The target was a bacterial antitoxin of the HicB family, from a type II toxin-antitoxin system.

Target sequence: MGDQERYDISEVSLKPSLLTVIIFPDSGRYVAKCPELDLATEMDTPHEAVEAIVQMLKEYAEDYHSREEMFARSPNRAHHKPYIDVLLECKTDWDIQELLEIKYGHLHLQPVSTGVA

Starting nanobody, numbered sequentially along the chain: EVQLVESGGGLVQPGGSLRLSCTASGMIIVIFLMGWYRQAPGNQRELAATIIVNGSTRYADSVKGRFTISRDKNTVYLQMNSLKPEDTAVYYCHLIGRLDDGALQSYWGQGTQVTVSS

Computed backbone of the complex, before any changes:
């Protein structure tokens, strides 16, 4: 019985995010920030900025691991360890990207308040 | 608080098998990583196996091909086959997750003894 059964998507669930990446324009370039790990970089395009922060996350996780005693004693970086431990178990750039929540920032211009009665 | 309840340890002969399990309970919103570390007397605690939220796994070289980690929701399993005397250790369940207040934290079980001897 070789039925051509159609596969229906019965449920789509959002994957949980480990880290936040905020992308915003700055002086003709794009900044990518990861506030949880206090990391930032900038590139010419948003795509390049995302790729760069993913590489920075990989490099930071490896550096943290190789010098863990030093980072564990730092009051500003000791709390990064659980994030590092998860990042180190990612095999591909996609594994890391699945853990990111990417948010796009804008300059927020406050409107001039008009008297509305 | 988060609690990790381990089971499945014991005494087994070389070449035997054991299956460890660890169930997490508490106010965990999401689990990013579960895994097993082990510590033999006089040694540092070392990674045996981990599984992250997308199902990707990693194994220590010393157990690769013999141990299999798997996860079902808040329970992680370690199937240990072809056990050797050097696998003798206390095995600790590890969990990294986000609590109901959003804090990412690392949790450890109290450990279960695995002894491989003739």
């Amino acid at each position: 019985m070789g039925d051509q059964e159609r596969y229906d998507i019965s449920e789509v669930s959002l994957k949980p995010s480990l880290l936040t990446v905020i992308i915003f324009p700055d002086s003709g370039r794009y900044v990518a920030k990861c506030p949880e790990l206090d990391l930032a970089t900038e590139m010419d395009t948003p795509h390049e900025a995302v790729e760069a922060i993913v590489q920075m996350l990989k490099e930071y996780a490896e550096d943290y691991h190789s010098r863990e005693e030093m980072f564990a004693r730092s009051p500003n970086r000791a709390h990064h360890k659980p994030y590092i431990d998860v990042l180190l178990e990612c095999k591909t750039d996609w594994d890391i990207q699945e853990l990111l929540e990417i948010k796009y920032g804008h300059l927020h211009l406050q409107p001039v308040s008009t008297g509305v009665a | 608080e988060v609690q990790l309840v381990e089971s499945g340890g014991g005494l087994v002969q070389p070449g035997g098998s054991l299956r460890l399990s660890c169930t997490a309970s508490g106010m965990i919103i999401v689990i990013f990583l579960m895994g097993w570390y082990r510590q033999a007397p006089g040694n540092q605690r070392e990674l045996a196996a981990t599984i992250i939220v997308n199902g990707s796994t990693r194994y220590a070289d010393s157990v690769k091909g013999r141990f299999t980690i798997s996860r079902d929701k808040n329970t992680v399993y370690l199937q240990m086959n072809s056990l050797k005397p050097e696998d003798t250790a206390v095995y600790y369940c590890h969990l990294i997750g986000r609590l109901d207040d959003g804090a990412l934290q690392s949790y450890w079980g109290q450990g279960t003894q695995v002894t491989v001897s003739s």

All structures here were computed, and each change in binding reflects how a prediction model rated the mutant's interface, not a measurement.

## Mutant 1: I52N

The starting nanobody served as the template, the best design so far. Its I52, in CDR2, packed against target C90 and was replaced by asparagine. The mutant scored far below the template and had no reliable pose. A small polar amide was probably a poor substitute for the hydrophobic contact with cysteine.

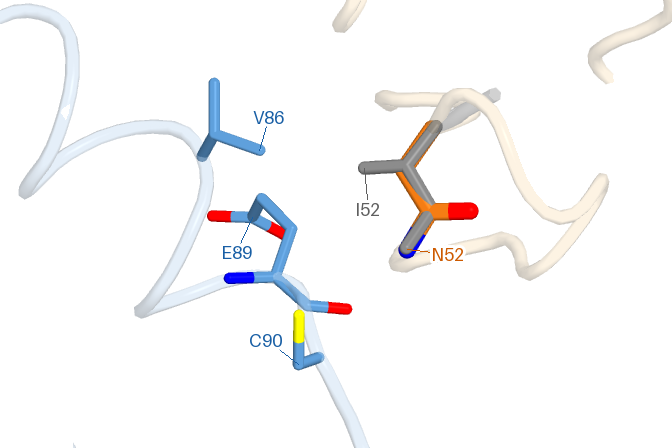
I52N laid onto the template's pose near target V86, E89 and C90, with the old side chain gray, the new one orange and target residues blue. Here and below, any dashes link polar atoms that lie close in one sampled model; the description keeps to bonds found in a majority of the models.

## Mutant 2: I52R

The same isoleucine, against target C90, became arginine. This was predicted to destabilize the complex severely, and the model could not place the binder with confidence. Together with asparagine, this suggested a site that needed compact nonpolar bulk.

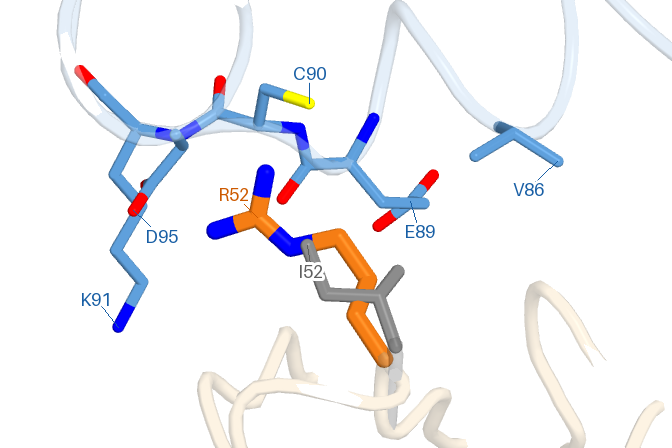
I52R on the template's pose, near target E89, C90, K91 and D95.

## Mutant 3: T50F

Binder T50 in CDR2, which packed against target E89 and hydrogen-bonded to it, was replaced by phenylalanine. The predicted effect was strongly negative. F50 still lay against E89, but the hydrogen bond was gone and the binder shifted. The ring could not stand in for the hydroxyl and was probably too large.

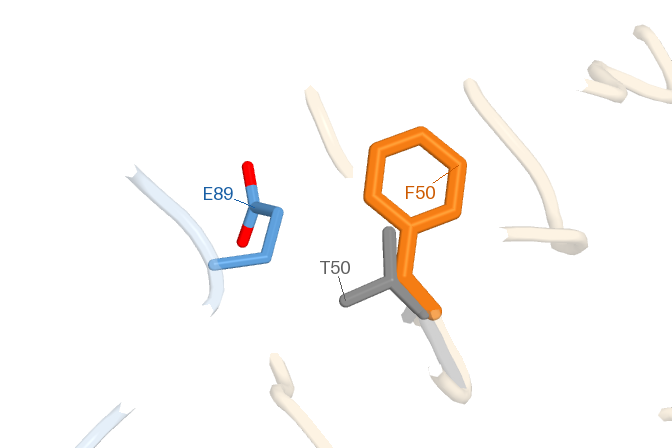
T50F beside target E89, with the old binder laid onto the new pose.

## Mutant 4: I96Q and R98G

Both replacements were in CDR3. Binder I96 rested on P82, D85 and V86 of a target helix, while R98 hydrogen-bonded to the backbone of target loop residues S17 and L18. The pair scored far below the template, with no dependable pose. Losing either the hydrophobic packing or arginine's hydrogen-bond donors could have been responsible.

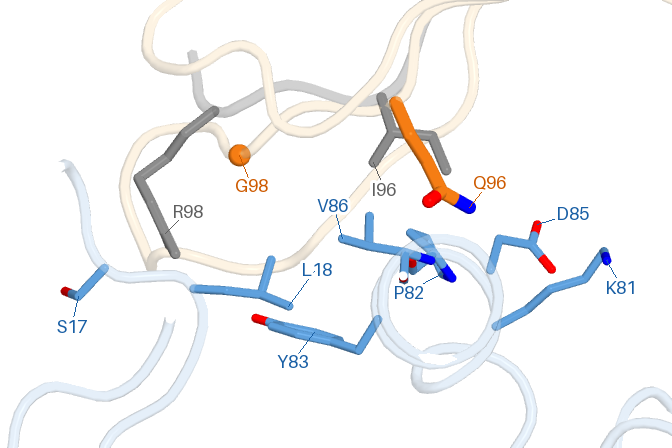
I96Q and R98G on the template's pose, near target S17, L18, P82, D85 and V86.

## Mutant 5: I96L

Leucine replaced binder I96, which touched target P82, D85 and V86. The predicted effect was large and negative. L96 kept only P82, and farther away, binder T50 lost its packing on target E89 and binder N54 its hydrogen bond to target E98. Since leucine is isoleucine's isomer, shape was the likely cause: it branches one carbon farther from the backbone.

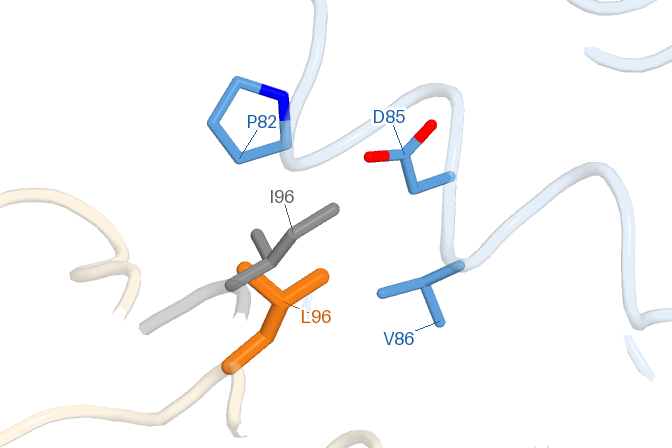
I96L against target P82, D85 and V86.

## Mutant 6: R58K and R98L

Binder R58 in CDR2 packed on target E89, formed a salt bridge with it and hydrogen-bonded to the backbone of L88. It became lysine, while binder R98, bonded to the target's S17 and L18 backbone, became leucine. Together they were predicted to destabilize the complex. K58 kept the packing and backbone bond without the salt bridge, and L98 made no lasting contact. The two effects could not be separated.

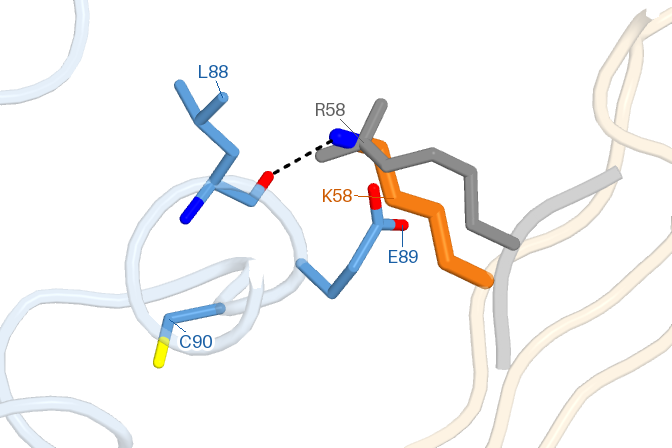
R58K beside target L88, E89 and C90.

## Mutant 7: I96N

Asparagine took the place of binder I96 over target P82, D85 and V86. The mutant scored well below the template, and its placement was uncertain. An amide was probably ill suited to covering the nonpolar proline and valine.

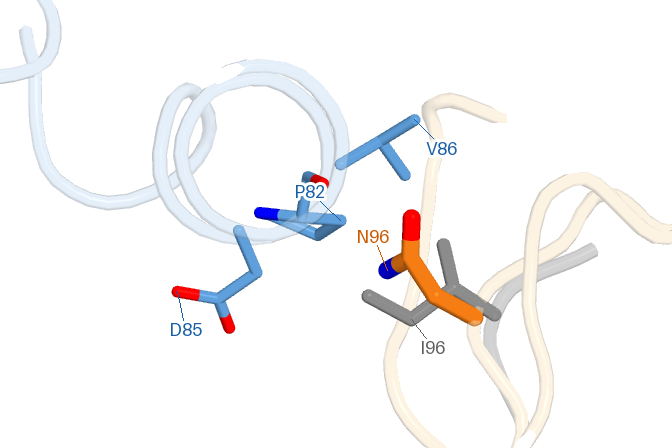
I96N on the template's pose, near target P82, D85 and V86.

## Mutant 8: F32G

Binder F32 in CDR1, which spanned target P16, S17, L18 and V86, was reduced to glycine. The predicted effect was negative. G32 only grazed L18 and V86, although binder L104 gained a backbone hydrogen bond to target Y83. That bond apparently could not make up for a ring that had bridged the target's loop and helix.

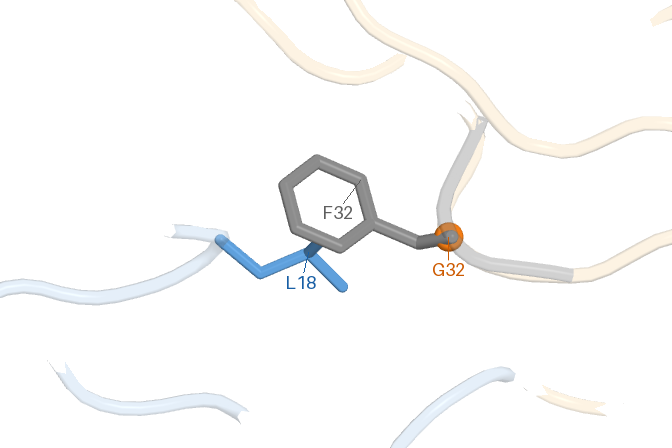
F32G near target L18, with the old binder laid onto the new pose.

## Mutant 9: T50Y and I96S

Tyrosine replaced binder T50, the partner of target E89, and serine replaced binder I96, which lay on target P82, D85 and V86. The combination was predicted to destabilize the complex greatly and gave no trustworthy pose. Either replacement could have sufficed, given the earlier results with a ring at 50 and a small polar residue at 96.

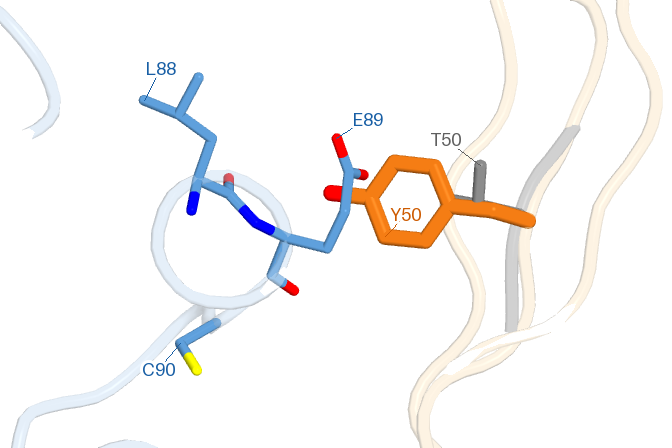
T50Y on the template's pose, near target L88, E89 and C90.

## Mutant 10: S56T and I96K

Binder S56 in CDR2, which only brushed target K91 and D95, became threonine, and binder I96, on target P82, D85 and V86, became lysine. This mutant scored far below the template, and no convincing pose emerged. A charge on the largely nonpolar helix patch was the likelier cause, even with D85 nearby, though neither replacement was tested alone.

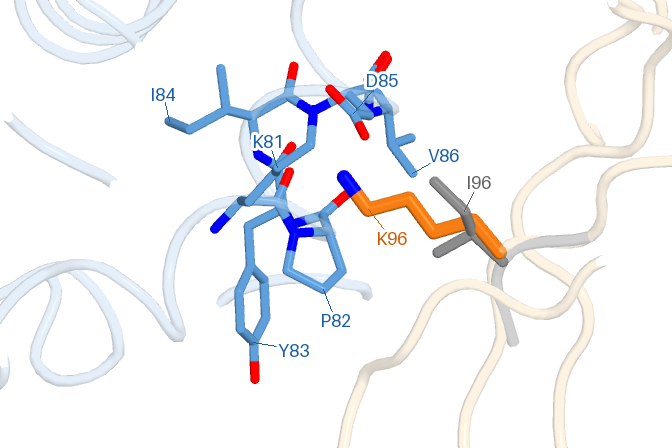
I96K on the template's pose, near target P82, D85 and V86.

## Mutant 11: L104G

Binder L104 in CDR3, packed against target L18, P82 and Y83, was changed to glycine. The predicted effect was sharply negative. G104 made just a backbone hydrogen bond to Y83, while binder F32 lost target P16 and binder R98 lost its bond to the L18 backbone. A nonpolar side chain here seemed to support its neighbors' contacts as well as making its own.

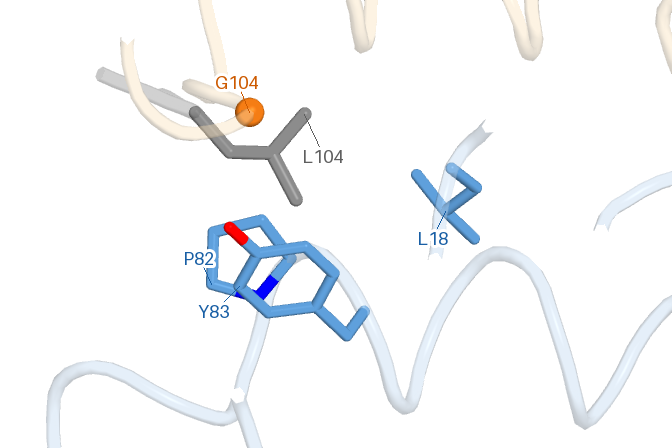
L104G beside target L18, P82 and Y83.

## Mutant 12: R58N

Asparagine replaced binder R58, which had a salt bridge and packing with target E89 and a hydrogen bond to the L88 backbone. The replacement was predicted to stabilize the complex, and this mutant became the template. N58 hydrogen-bonded to both the side chain and the backbone of E89. The salt bridge was thus dispensable, perhaps because a short amide could hold the glutamate at two points with less flexibility to lose.

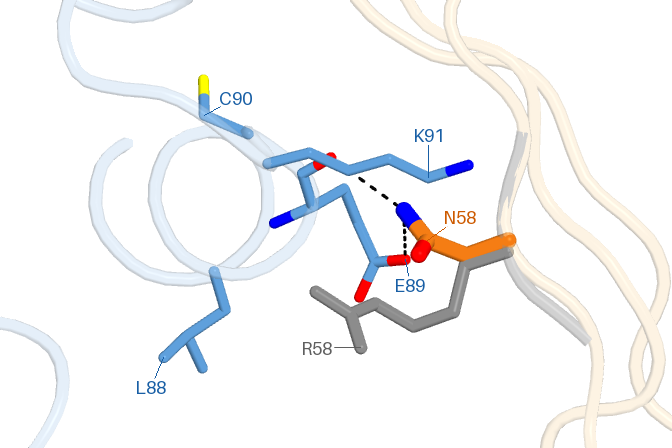
R58N beside target L88, E89, C90 and K91.

## Mutant 13: S56V and L104V

In the new template, binder S56 lightly touched target E89, K91 and D95, and binder L104 packed on target L18, P82 and Y83. Both became valine. The mutant scored above the template, and both replacements were carried forward. V56 packed against K91, plausibly along its hydrocarbon stem, while V104 kept L18 and Y83 but gave up P82. The added packing at 56 may have helped, but neither valine was tested separately.

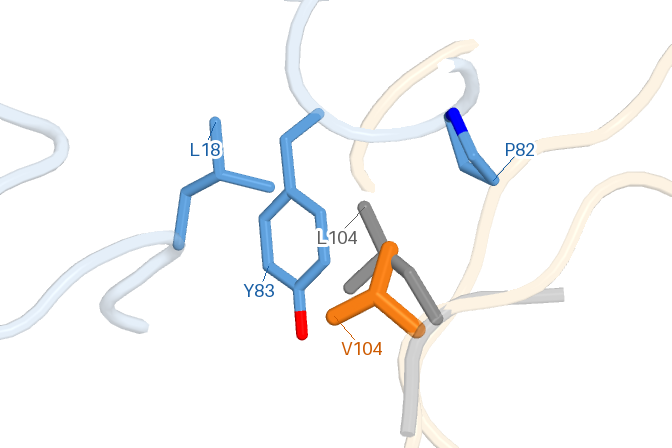
L104V against target L18, P82 and Y83.

## Mutant 14: S106G

Glycine replaced binder S106 in CDR3, which had only a glancing contact with target P82. The predicted effect was about neutral, so the template was kept. G106 touched P82 just as faintly, suggesting that the serine side chain contributed little.

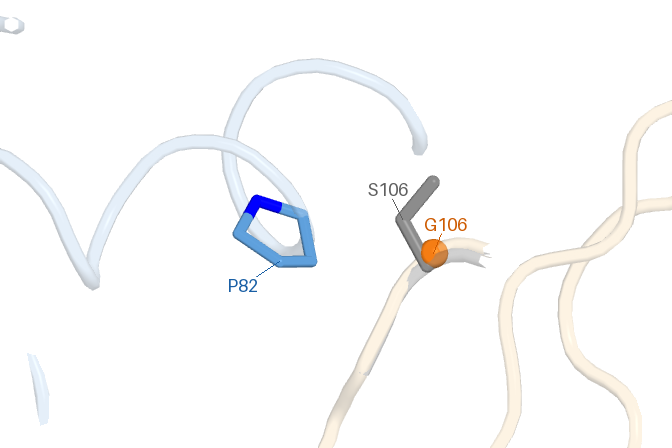
S106G near target P82.

## Mutant 15: I96D

Binder I96, still on target P82, D85 and V86, was changed to aspartate. This was predicted to destabilize the complex heavily, and the pose was unreliable. A carboxylate would have been costly to bury against proline and valine, and D85 may also have repelled it.

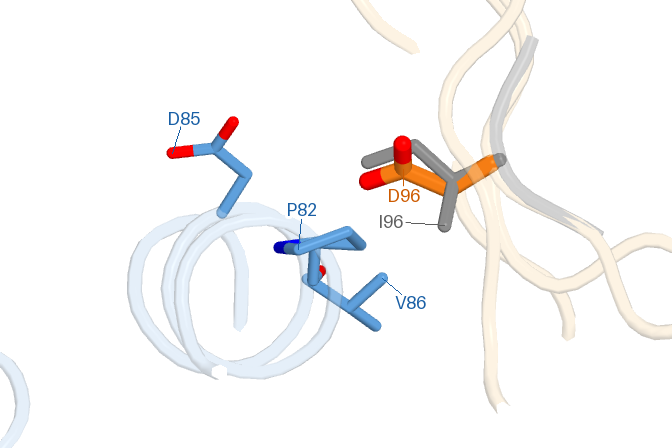
I96D on the template's pose, near target P82, D85 and V86.

## Mutant 16: I96V

Valine was next to replace binder I96 against target P82, D85 and V86. The mutant scored about level with the template and was not carried forward. V96 retained P82 and V86, and binder H94 picked up the contact with D85. Valine shares isoleucine's branch at the beta carbon, which probably preserved the fit that leucine had lost.

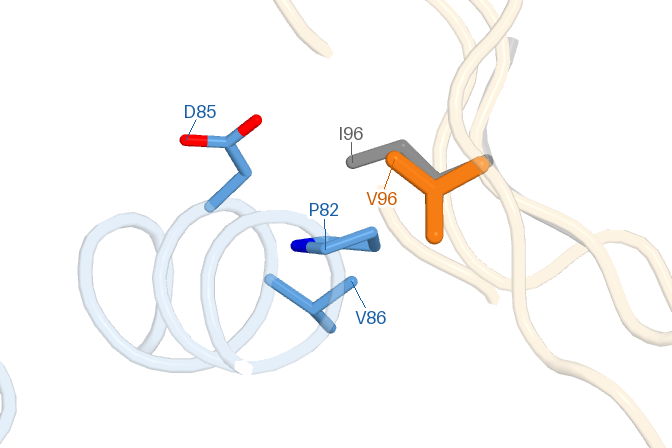
I96V against target P82, D85 and V86.

## Mutant 17: F32Y

Binder F32, lying across target P16, S17, L18 and V86, became tyrosine. The replacement was predicted to leave stability essentially unchanged, and the template stayed. Y32 packed on S17, L18 and V86 and hydrogen-bonded to the backbone of P16 and S17. The ring seemed to matter most, with the new bonds perhaps only repaying the water stripped from the hydroxyl.

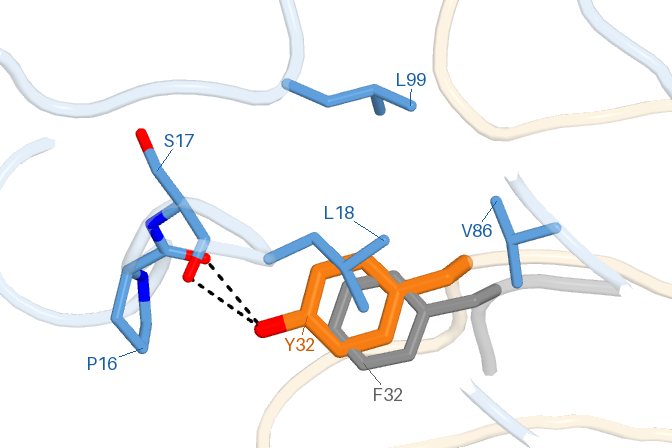
F32Y among target P16, S17, L18 and V86.

## Mutant 18: R98Y

Tyrosine replaced binder R98, which hydrogen-bonded to the backbone of target S17 and L18. The predicted effect was strongly negative. Y98 found no persistent contact with the target. Like leucine earlier, it probably lacked the flexible reach and multiple donors that let arginine engage backbone carbonyls.

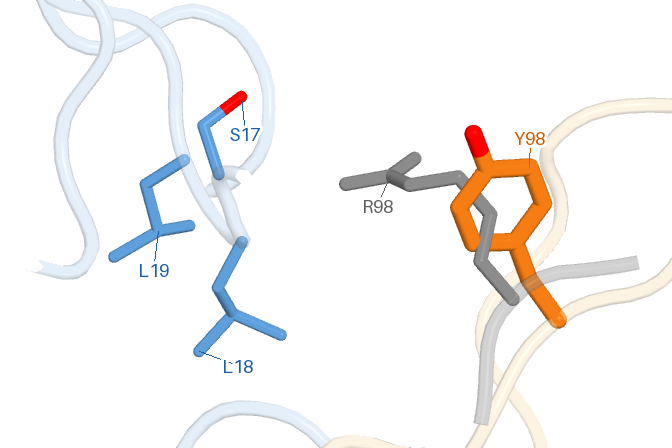
R98Y near target S17, L18 and L19.

## Final design and target preferences

The best design was mutant 13, carrying S56V, R58N and L104V. It scored far above the starting nanobody, and its interface was predicted with confidence.

Final sequence: EVQLVESGGGLVQPGGSLRLSCTASGMIIVIFLMGWYRQAPGNQRELAATIIVNGVTNYADSVKGRFTISRDKNTVYLQMNSLKPEDTAVYYCHLIGRLDDGAVQSYWGQGTQVTVSS

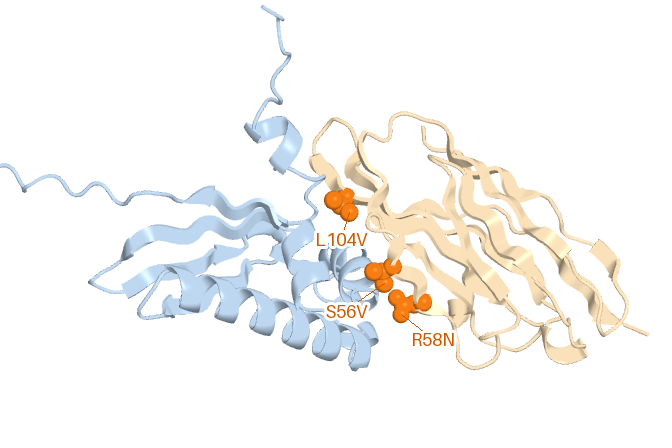
The final complex, with the target pale blue, the binder pale orange and side chains that differ from the start as orange spheres.

The predictions favored nonpolar cover for the target's P16 to L18 loop and the helix face at P82, Y83 and V86. That meant an aromatic ring at binder 32, a beta-branched isoleucine or valine at 96, and a hydrophobic side chain at 104, with arginine at 98 bonding to the loop's backbone.

Around target E89, C90 and K91, they favored compact binder residues: threonine at 50 and asparagine at 58 to hydrogen-bond with the glutamate, isoleucine at 52 against the cysteine, and possibly valine at 56 against the lysine. Binder V30, L33, N54 and T57 also made contacts but were never varied.

The predictions argued against rings at binder 50, polar or charged residues at 52 and 96, leucine at 96, glycine at 32 or 104, and giving up the arginine at 98.